The target was a DUF4160 domain-containing protein from Bacteroidales.

Target sequence: MGAVFILQGISIYIYGFDHNPPHIHVKSGDGEFTITIRDRLIEGKTSSRVIKLINTFIDEHEEELMLIWDKAQRGEKINKINR

Starting minibinder sequence: MDRMEELLKEMPDLSEEDRKALREIFKRAREYAPGEEEMVDKIIINAVRYNFFDGILDKQVKNLRKLFEKNPEKREDKEKFLREFKEFVRRLRQ

Backbone model:
């Protein structure tokens, strides 16, 4: 499954059949982490720059991300987020 | 096991006074949200680890409040604790 959104070297994924609570996977040159969509709980380590960018991204797209999460758990084809 | 101890190892320059305060913060928050100790730990770790960014701190204070509100007792004590927690995390920035 491809990236839901891409920022300069930062790739954001939502996987199907993943555990709750709803979360995104973030990959960058500074490492990999997950962050929950509603609560912003982070597992893994990365730079302050990436965390700030991702938090803003989630602020802007929270409801879209929740919808994509729900579709992914149902095994449905997910659309990339447009900006 | 002990995610609090893992966090403390990540912060070798933390004063003994602040280490003691952080341990007390984990203890009190766990007591205010019985049965939610794992989530309490995750919230505090995230707030402390990313203390440089109000966006994360404010969210984690809100998350703790939601957990504390599952039990309505000691509401004033819990709000005082949340203010103290926020101030403690902000002091770590320097």
């Amino acid at each position: 499954m491809g990236a839901v959104f891409i920022l300069q070297g930062i790739s954001i994924y939502i996987y199907g059949f993943d555990h709750n609570p709803p979360h995104i996977h973030v990959k960058s040159g500074d490492g990999e982490f997950t962050i929950t969509i509603r609560d912003r709980l982070i597992e893994g380590k990365t730079s302050s720059r990436v965390i700030k960018l991702i938090n803003t991204f989630i602020d802007e797209h929270e409801e879209e991300l929740m919808l994509i999460w729900d579709k992914a758990q149902r095994g449905e084809k997910i659309n990339k987020i447009n900006r | 096991m002990d995610r609090m101890e893992e966090l403390l190892k990540e912060m070798p320059d933390l004063s003994e006074e602040d280490r003691k305060a952080l341990r007390e913060i984990f203890k009190r928050a766990r007591e205010y949200a019985p049965g939610e100790e794992e989530m309490v730990d995750k919230i505090i770790i995230n707030a402390v680890r990313y203390n440089f960014f109000d966006g994360i701190l404010d969210k984690q204070v809100k998350n703790l409040r939601k957990l504390f509100e599952k039990n309505p007792e000691k509401r004033e004590d819990k709000e005082k604790f949340l203010r103290e927690f926020k101030e403690f995390v902000r002091r770590l920035r320097q």

All structures and binding outcomes here are computational predictions, and none comes from an experiment.

The first design, Lys59Asp in binder helix 4, was predicted to reduce target engagement greatly. The lysine had lain against target Arg40, despite their like charges, and hydrogen-bonded to the backbone of target Arg38. With aspartate, no reliable complex emerged, perhaps because the short carboxylate offered little packing surface and was repelled by target Asp39.

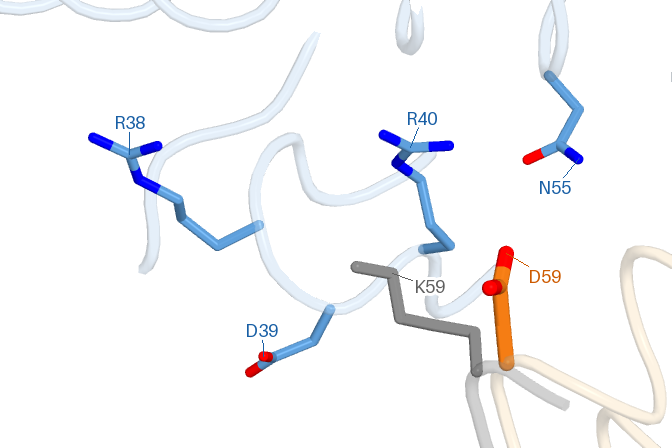
Lys59Asp beside target Arg38, Asp39, Arg40 and Asn55, with the old side chain gray, the new one orange and target residues blue. These views use one predicted model apiece and draw its polar contacts as dashes; the text follows the consensus of the predictions, so the two can differ.

Ile43Val, in helix 3, left predicted binding about the same. Either side chain only grazed target Leu41. A salt bridge from binder Glu10 to target Lys45 disappeared at no evident cost, and the starting design remained the parent sequence.

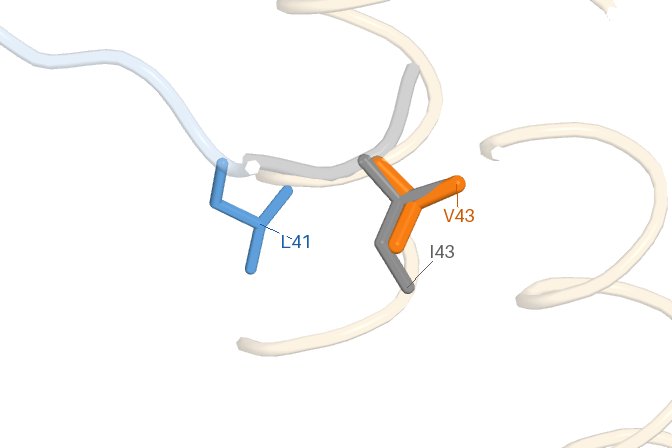
Ile43Val beside target Leu41.

In the Tyr50Ala design, modelled recognition was far poorer than in the parent sequence. This helix 3 tyrosine had rested on target Ile42 and Ile51 and hydrogen-bonded to the Gly44 backbone. A methyl group presumably could not cover that hydrophobic patch, and the binder found no convincing placement.

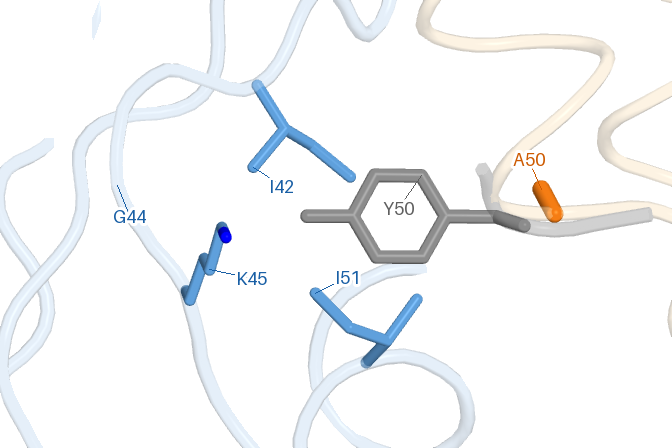
Tyr50Ala laid onto the earlier pose, with target Ile42, Gly44, Lys45 and Ile51.

Tyr50Glu was evaluated next and gave a much looser predicted binder, with no dependable pose. Glutamate reaches further than alanine, but probably brought an unwelcome charge to the two target isoleucines.

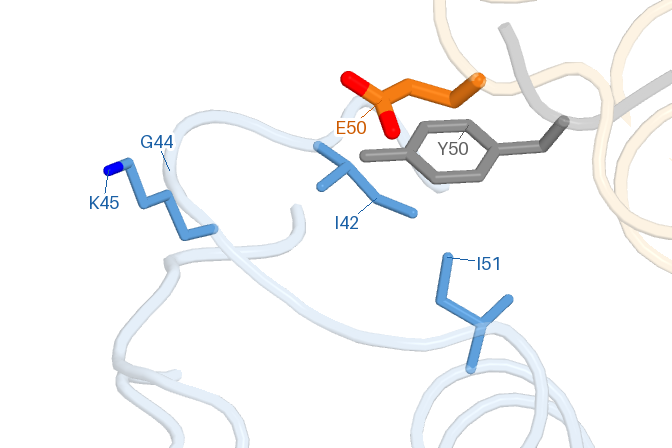
Tyr50Glu with target Ile42, Gly44, Lys45 and Ile51.

For Glu10Gln/Tyr50Leu/Gln60Lys, the computed verdict was a severely impaired binder. The replacements removed the helix 1 charge paired with target Lys45, the tyrosine ring, and a helix 4 amide bonded to the backbone of target Asp39 and Arg40. No clear complex formed, and the blame could not be divided.

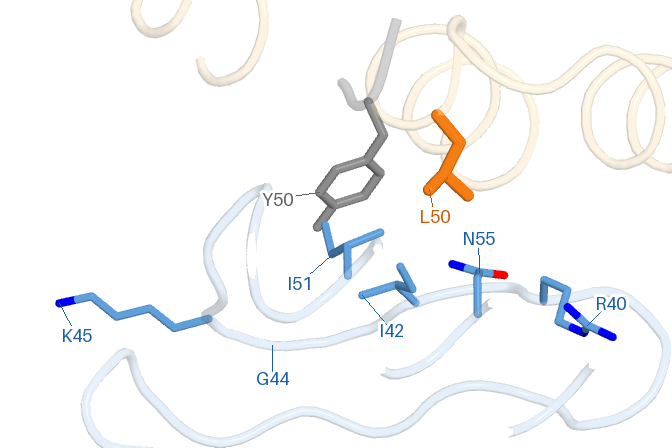
Tyr50Leu with target residues including Ile42, Gly44 and Ile51.

The effect of Glu10Gln/Phe52Tyr/Gln60Ile was a steep fall in predicted engagement, leaving the pose uncertain. Binder Phe52, in the loop between helices 3 and 4, had leaned on target Ser48. An isoleucine side chain cannot hydrogen-bond as glutamine does, which made position 60 a plausible, though unisolated, cause.

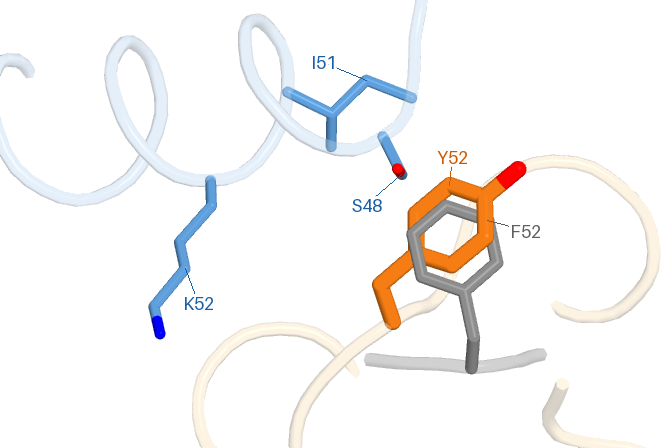
Phe52Tyr beside target Ser48, Ile51 and Lys52.

Lys59Glu/Gln60Arg/Asn63Asp was predicted to make binding much weaker. All three original helix 4 residues had hydrogen-bonded to the target backbone between Arg38 and Arg40. Changing their charges together probably disrupted that network, and no trustworthy pose remained.

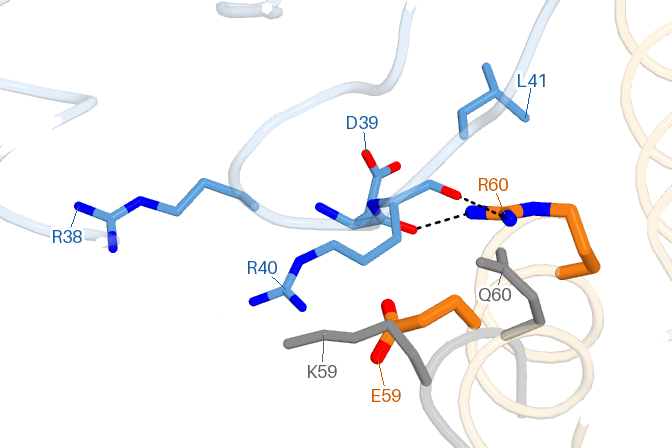
Lys59Glu and Gln60Arg with target Arg38, Asp39, Arg40 and Leu41.

In the Arg3His/Phe53Val/Lys59Ile design, predicted recognition improved, and it became the parent sequence. Binder Ile59 gave up the backbone hydrogen bond but packed against target Asp39 and Arg40, plausibly relieving repulsion from that arginine. In the loop, Val53 touched only target Asn55, whereas phenylalanine had also reached Ile51 and Lys52. Position 3, in helix 1, lost its salt bridge to target Glu43, which paired with binder Lys42 instead. No single replacement could be credited.

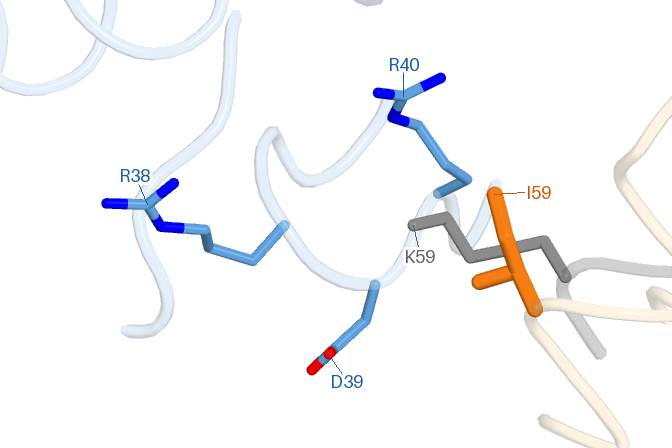
Lys59Ile beside target Arg38, Asp39 and Arg40.

Next came Lys66Arg, in helix 4, modelled to bind about as tightly as the parent sequence. The lysine had no lasting partner, while arginine formed a salt bridge with target Asp39, and binder Ile56 gained contact with target Asn55. These additions brought no clear benefit, and the replacement was not kept.

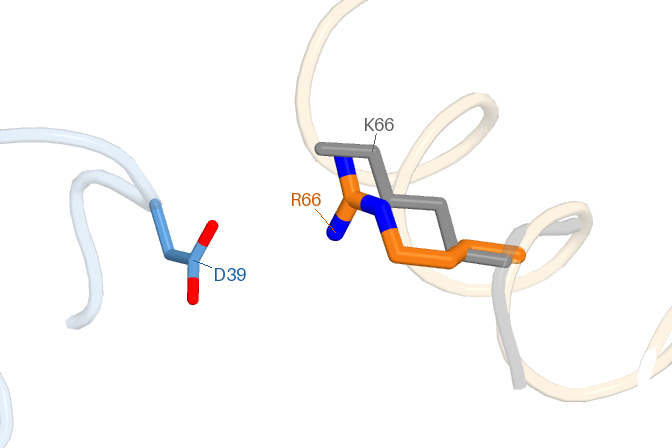
Lys66Arg beside target Asp39.

Arg49Met/Ile56Leu was judged a roughly equivalent binder in the prediction and was not carried forward. Position 49, in helix 3, made no persistent target contact with either side chain, and leucine at 56, in helix 4, lay against target Arg40 as isoleucine had.

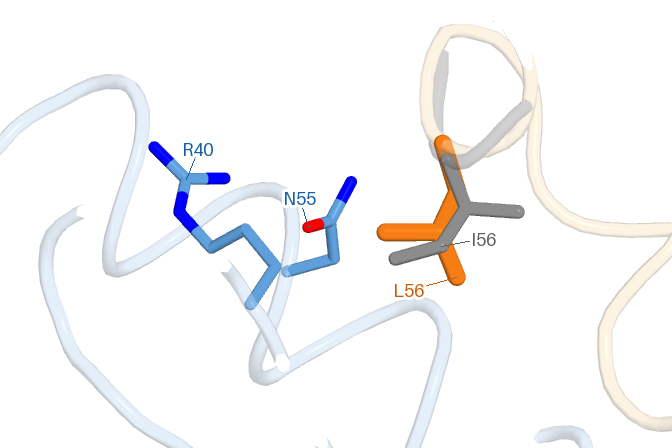
Ile56Leu with target Arg40 and Asn55.

Met4Ala/Lys62Arg improved computed engagement and became the parent sequence. Position 4, in helix 1, had no stable target contact before or after. In helix 4, Arg62 hydrogen-bonded to the backbone of target Arg38, where lysine had held nothing steadily. The guanidinium group may explain the gain, although neither replacement was tried alone.

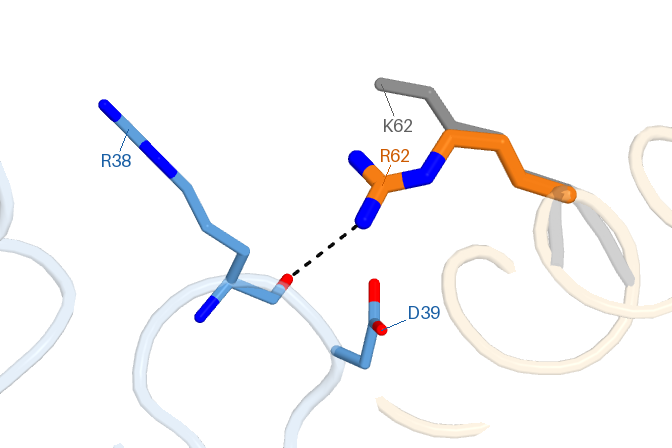
Lys62Arg beside target Arg38 and Asp39.

According to the prediction, Asn46Val/Val53Gly/Gln60Arg would make binding far weaker. Binder Asn46, in helix 3, had touched target Leu41 and bonded to the Ile42 backbone. Val53 had by now been contacting target Ile51 and Asn55, and Gln60 had held the target backbone at Asp39 and Arg40. Losing both amides while loosening the loop could explain why no definite pose survived.

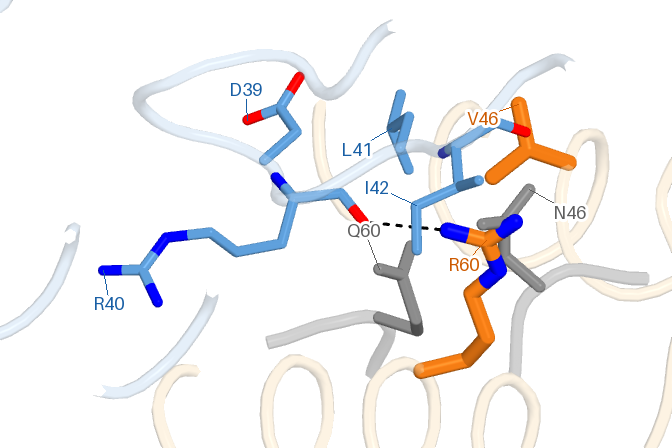
Asn46Val and Gln60Arg with target Asp39, Arg40, Leu41 and Ile42.

With Asn63Gln, in helix 4, modelled recognition improved, giving a new parent sequence. Asparagine had packed against target Asp39 and bonded to its backbone. Glutamine, one methylene longer, bonded to the backbone of target Arg38 and lay against both Asp39 and Arg40.

The pose also shifted. Binder Met39 met target Asp39, Val53 met target Ser47, and Asp54 made a backbone hydrogen bond to target Ser48. Binder Lys42 lost its salt bridge, and Phe52 left target Ser48 and Lys52. The benefit may therefore have come from the whole rearrangement.

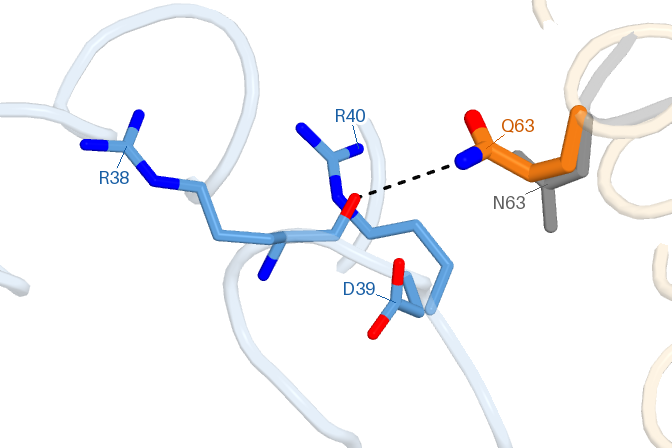
Asn63Gln with target Arg38, Asp39 and Arg40, the old binder laid onto the new pose.

Ile56Leu, now evaluated alone, gave a much looser predicted binder. In the shifted parent sequence, Ile56 had nestled against target Ile42 and Ile51. Leucine contacted target Arg40 and Asn55 instead, and the pose moved again, restoring some older contacts but separating binder Met39, Lys42 and Val53 from target Asp39, Leu41 and Ser47, respectively. Leucine had been tolerated earlier alongside Arg49Met, so isoleucine's shape apparently mattered once it faced the hydrophobic patch.

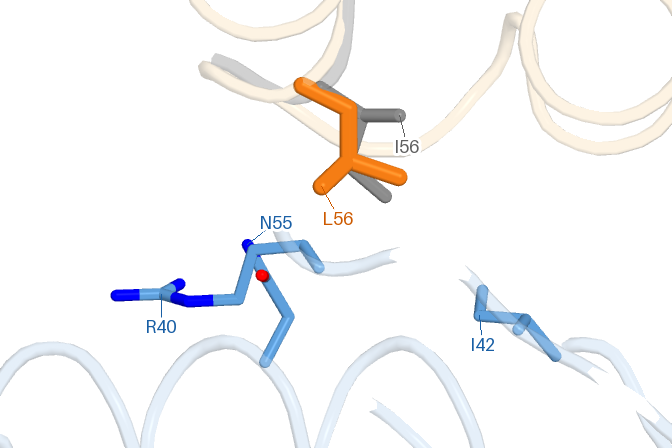
Ile56Leu with target Arg40, Ile42 and Asn55, the old binder laid onto the new pose.

The computed verdict on Ile56Thr was a badly impaired binder, without a credible pose. Threonine kept the branching of isoleucine, but was probably too small and polar for target Ile42 and Ile51.

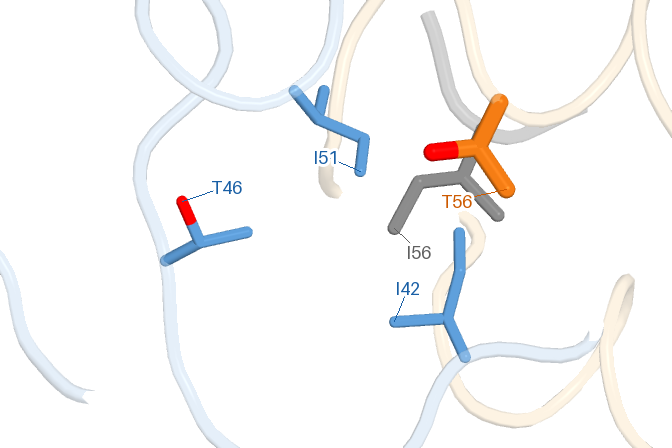
Ile56Thr beside target Ile42, Thr46 and Ile51.

Tyr50Gln/Val53Ser/Ile59Leu sharply reduced predicted engagement, and the complex could not be placed reliably. The replacements removed the ring on target Ile42, shrank the side chain against target Ser47, and reshaped the one now lying on target Arg40 and Asn55. Given the earlier single replacements, losing Tyr50 may have been enough.

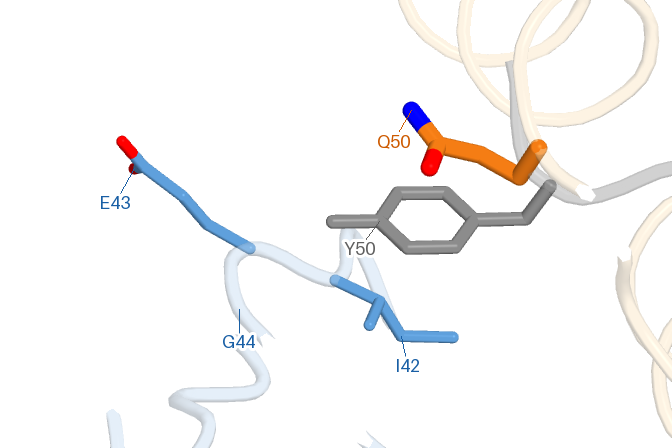
Tyr50Gln laid onto the earlier pose, with target Ile42, Glu43 and Gly44.

Tyr50Phe/Val53Thr/Arg62Ala was computed to make binding much weaker, with no settled pose. Phenylalanine lacked the hydroxyl that presumably bonded to target Gly44, and threonine added polarity beside target Ser47. Alanine removed an arginine that, in the shifted pose, hydrogen-bonded to target Asn55 and formed a salt bridge with target Asp59, despite lying near target Arg40. The hydroxyl's own importance thus stayed unresolved.

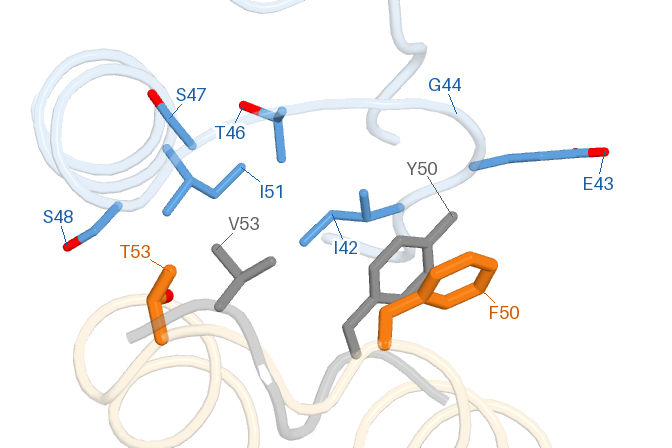
Tyr50Phe and Val53Thr laid onto the earlier pose, with target residues including Ile42, Gly44 and Ser47.

In the Asn46Glu/Tyr50Trp design, predicted recognition was far poorer, and no secure pose emerged. The original pair had packed on target Ile42 and bonded to the backbone there and at Gly44. A charged glutamate cannot donate a side-chain hydrogen bond, and tryptophan may have been too bulky, so either could have been responsible.

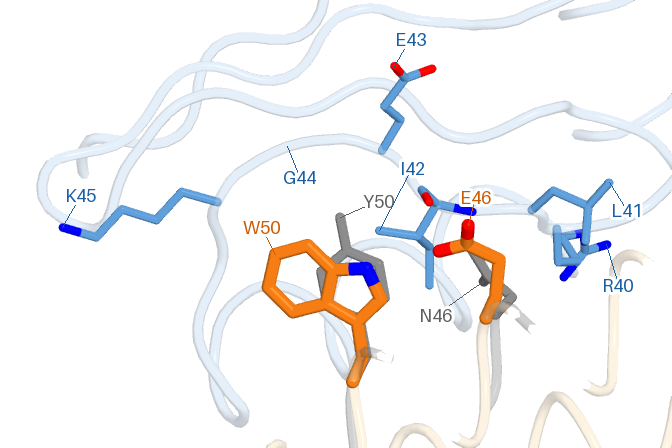
Asn46Glu/Tyr50Trp laid onto the earlier pose, with target Arg40 through Lys45.

The best design overall carried Arg3His/Met4Ala/Phe53Val/Lys59Ile/Lys62Arg/Asn63Gln. It was predicted to bind far better than the starting design, through a confidently modelled interface.

Final sequence: MDHAEELLKEMPDLSEEDRKALREIFKRAREYAPGEEEMVDKIIINAVRYNFVDGILDIQVRQLRKLFEKNPEKREDKEKFLREFKEFVRRLRQ

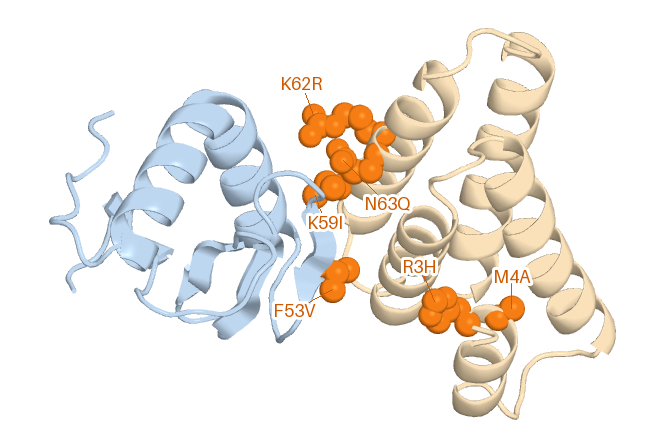
The final complex, with the target pale blue, the binder pale orange and side chains differing from the start as orange spheres.

The predictions favored a binder that hydrogen-bonded to the target backbone from Arg38 to Gly44 while covering target Leu41, Ile42 and Ile51. That meant neutral amides at binder positions 46, 60 and 63, with glutamine preferred at 63, plus tyrosine at 50 and, in the final pose, isoleucine at 56. Binder Met39, Lys42, Val53 and Asp54 supplied flanking contacts. Isoleucine at 59, against target Arg40, and arginine at 62, reaching target Asn55 and Asp59, were favored too, though only in combination with other replacements. The predictions argued against an acidic residue at binder position 59, replacing Tyr50, reshaping Ile56 once it sat on the hydrophobic patch and, less directly, exchanging the amides at 46 and 60 for charged or aliphatic side chains.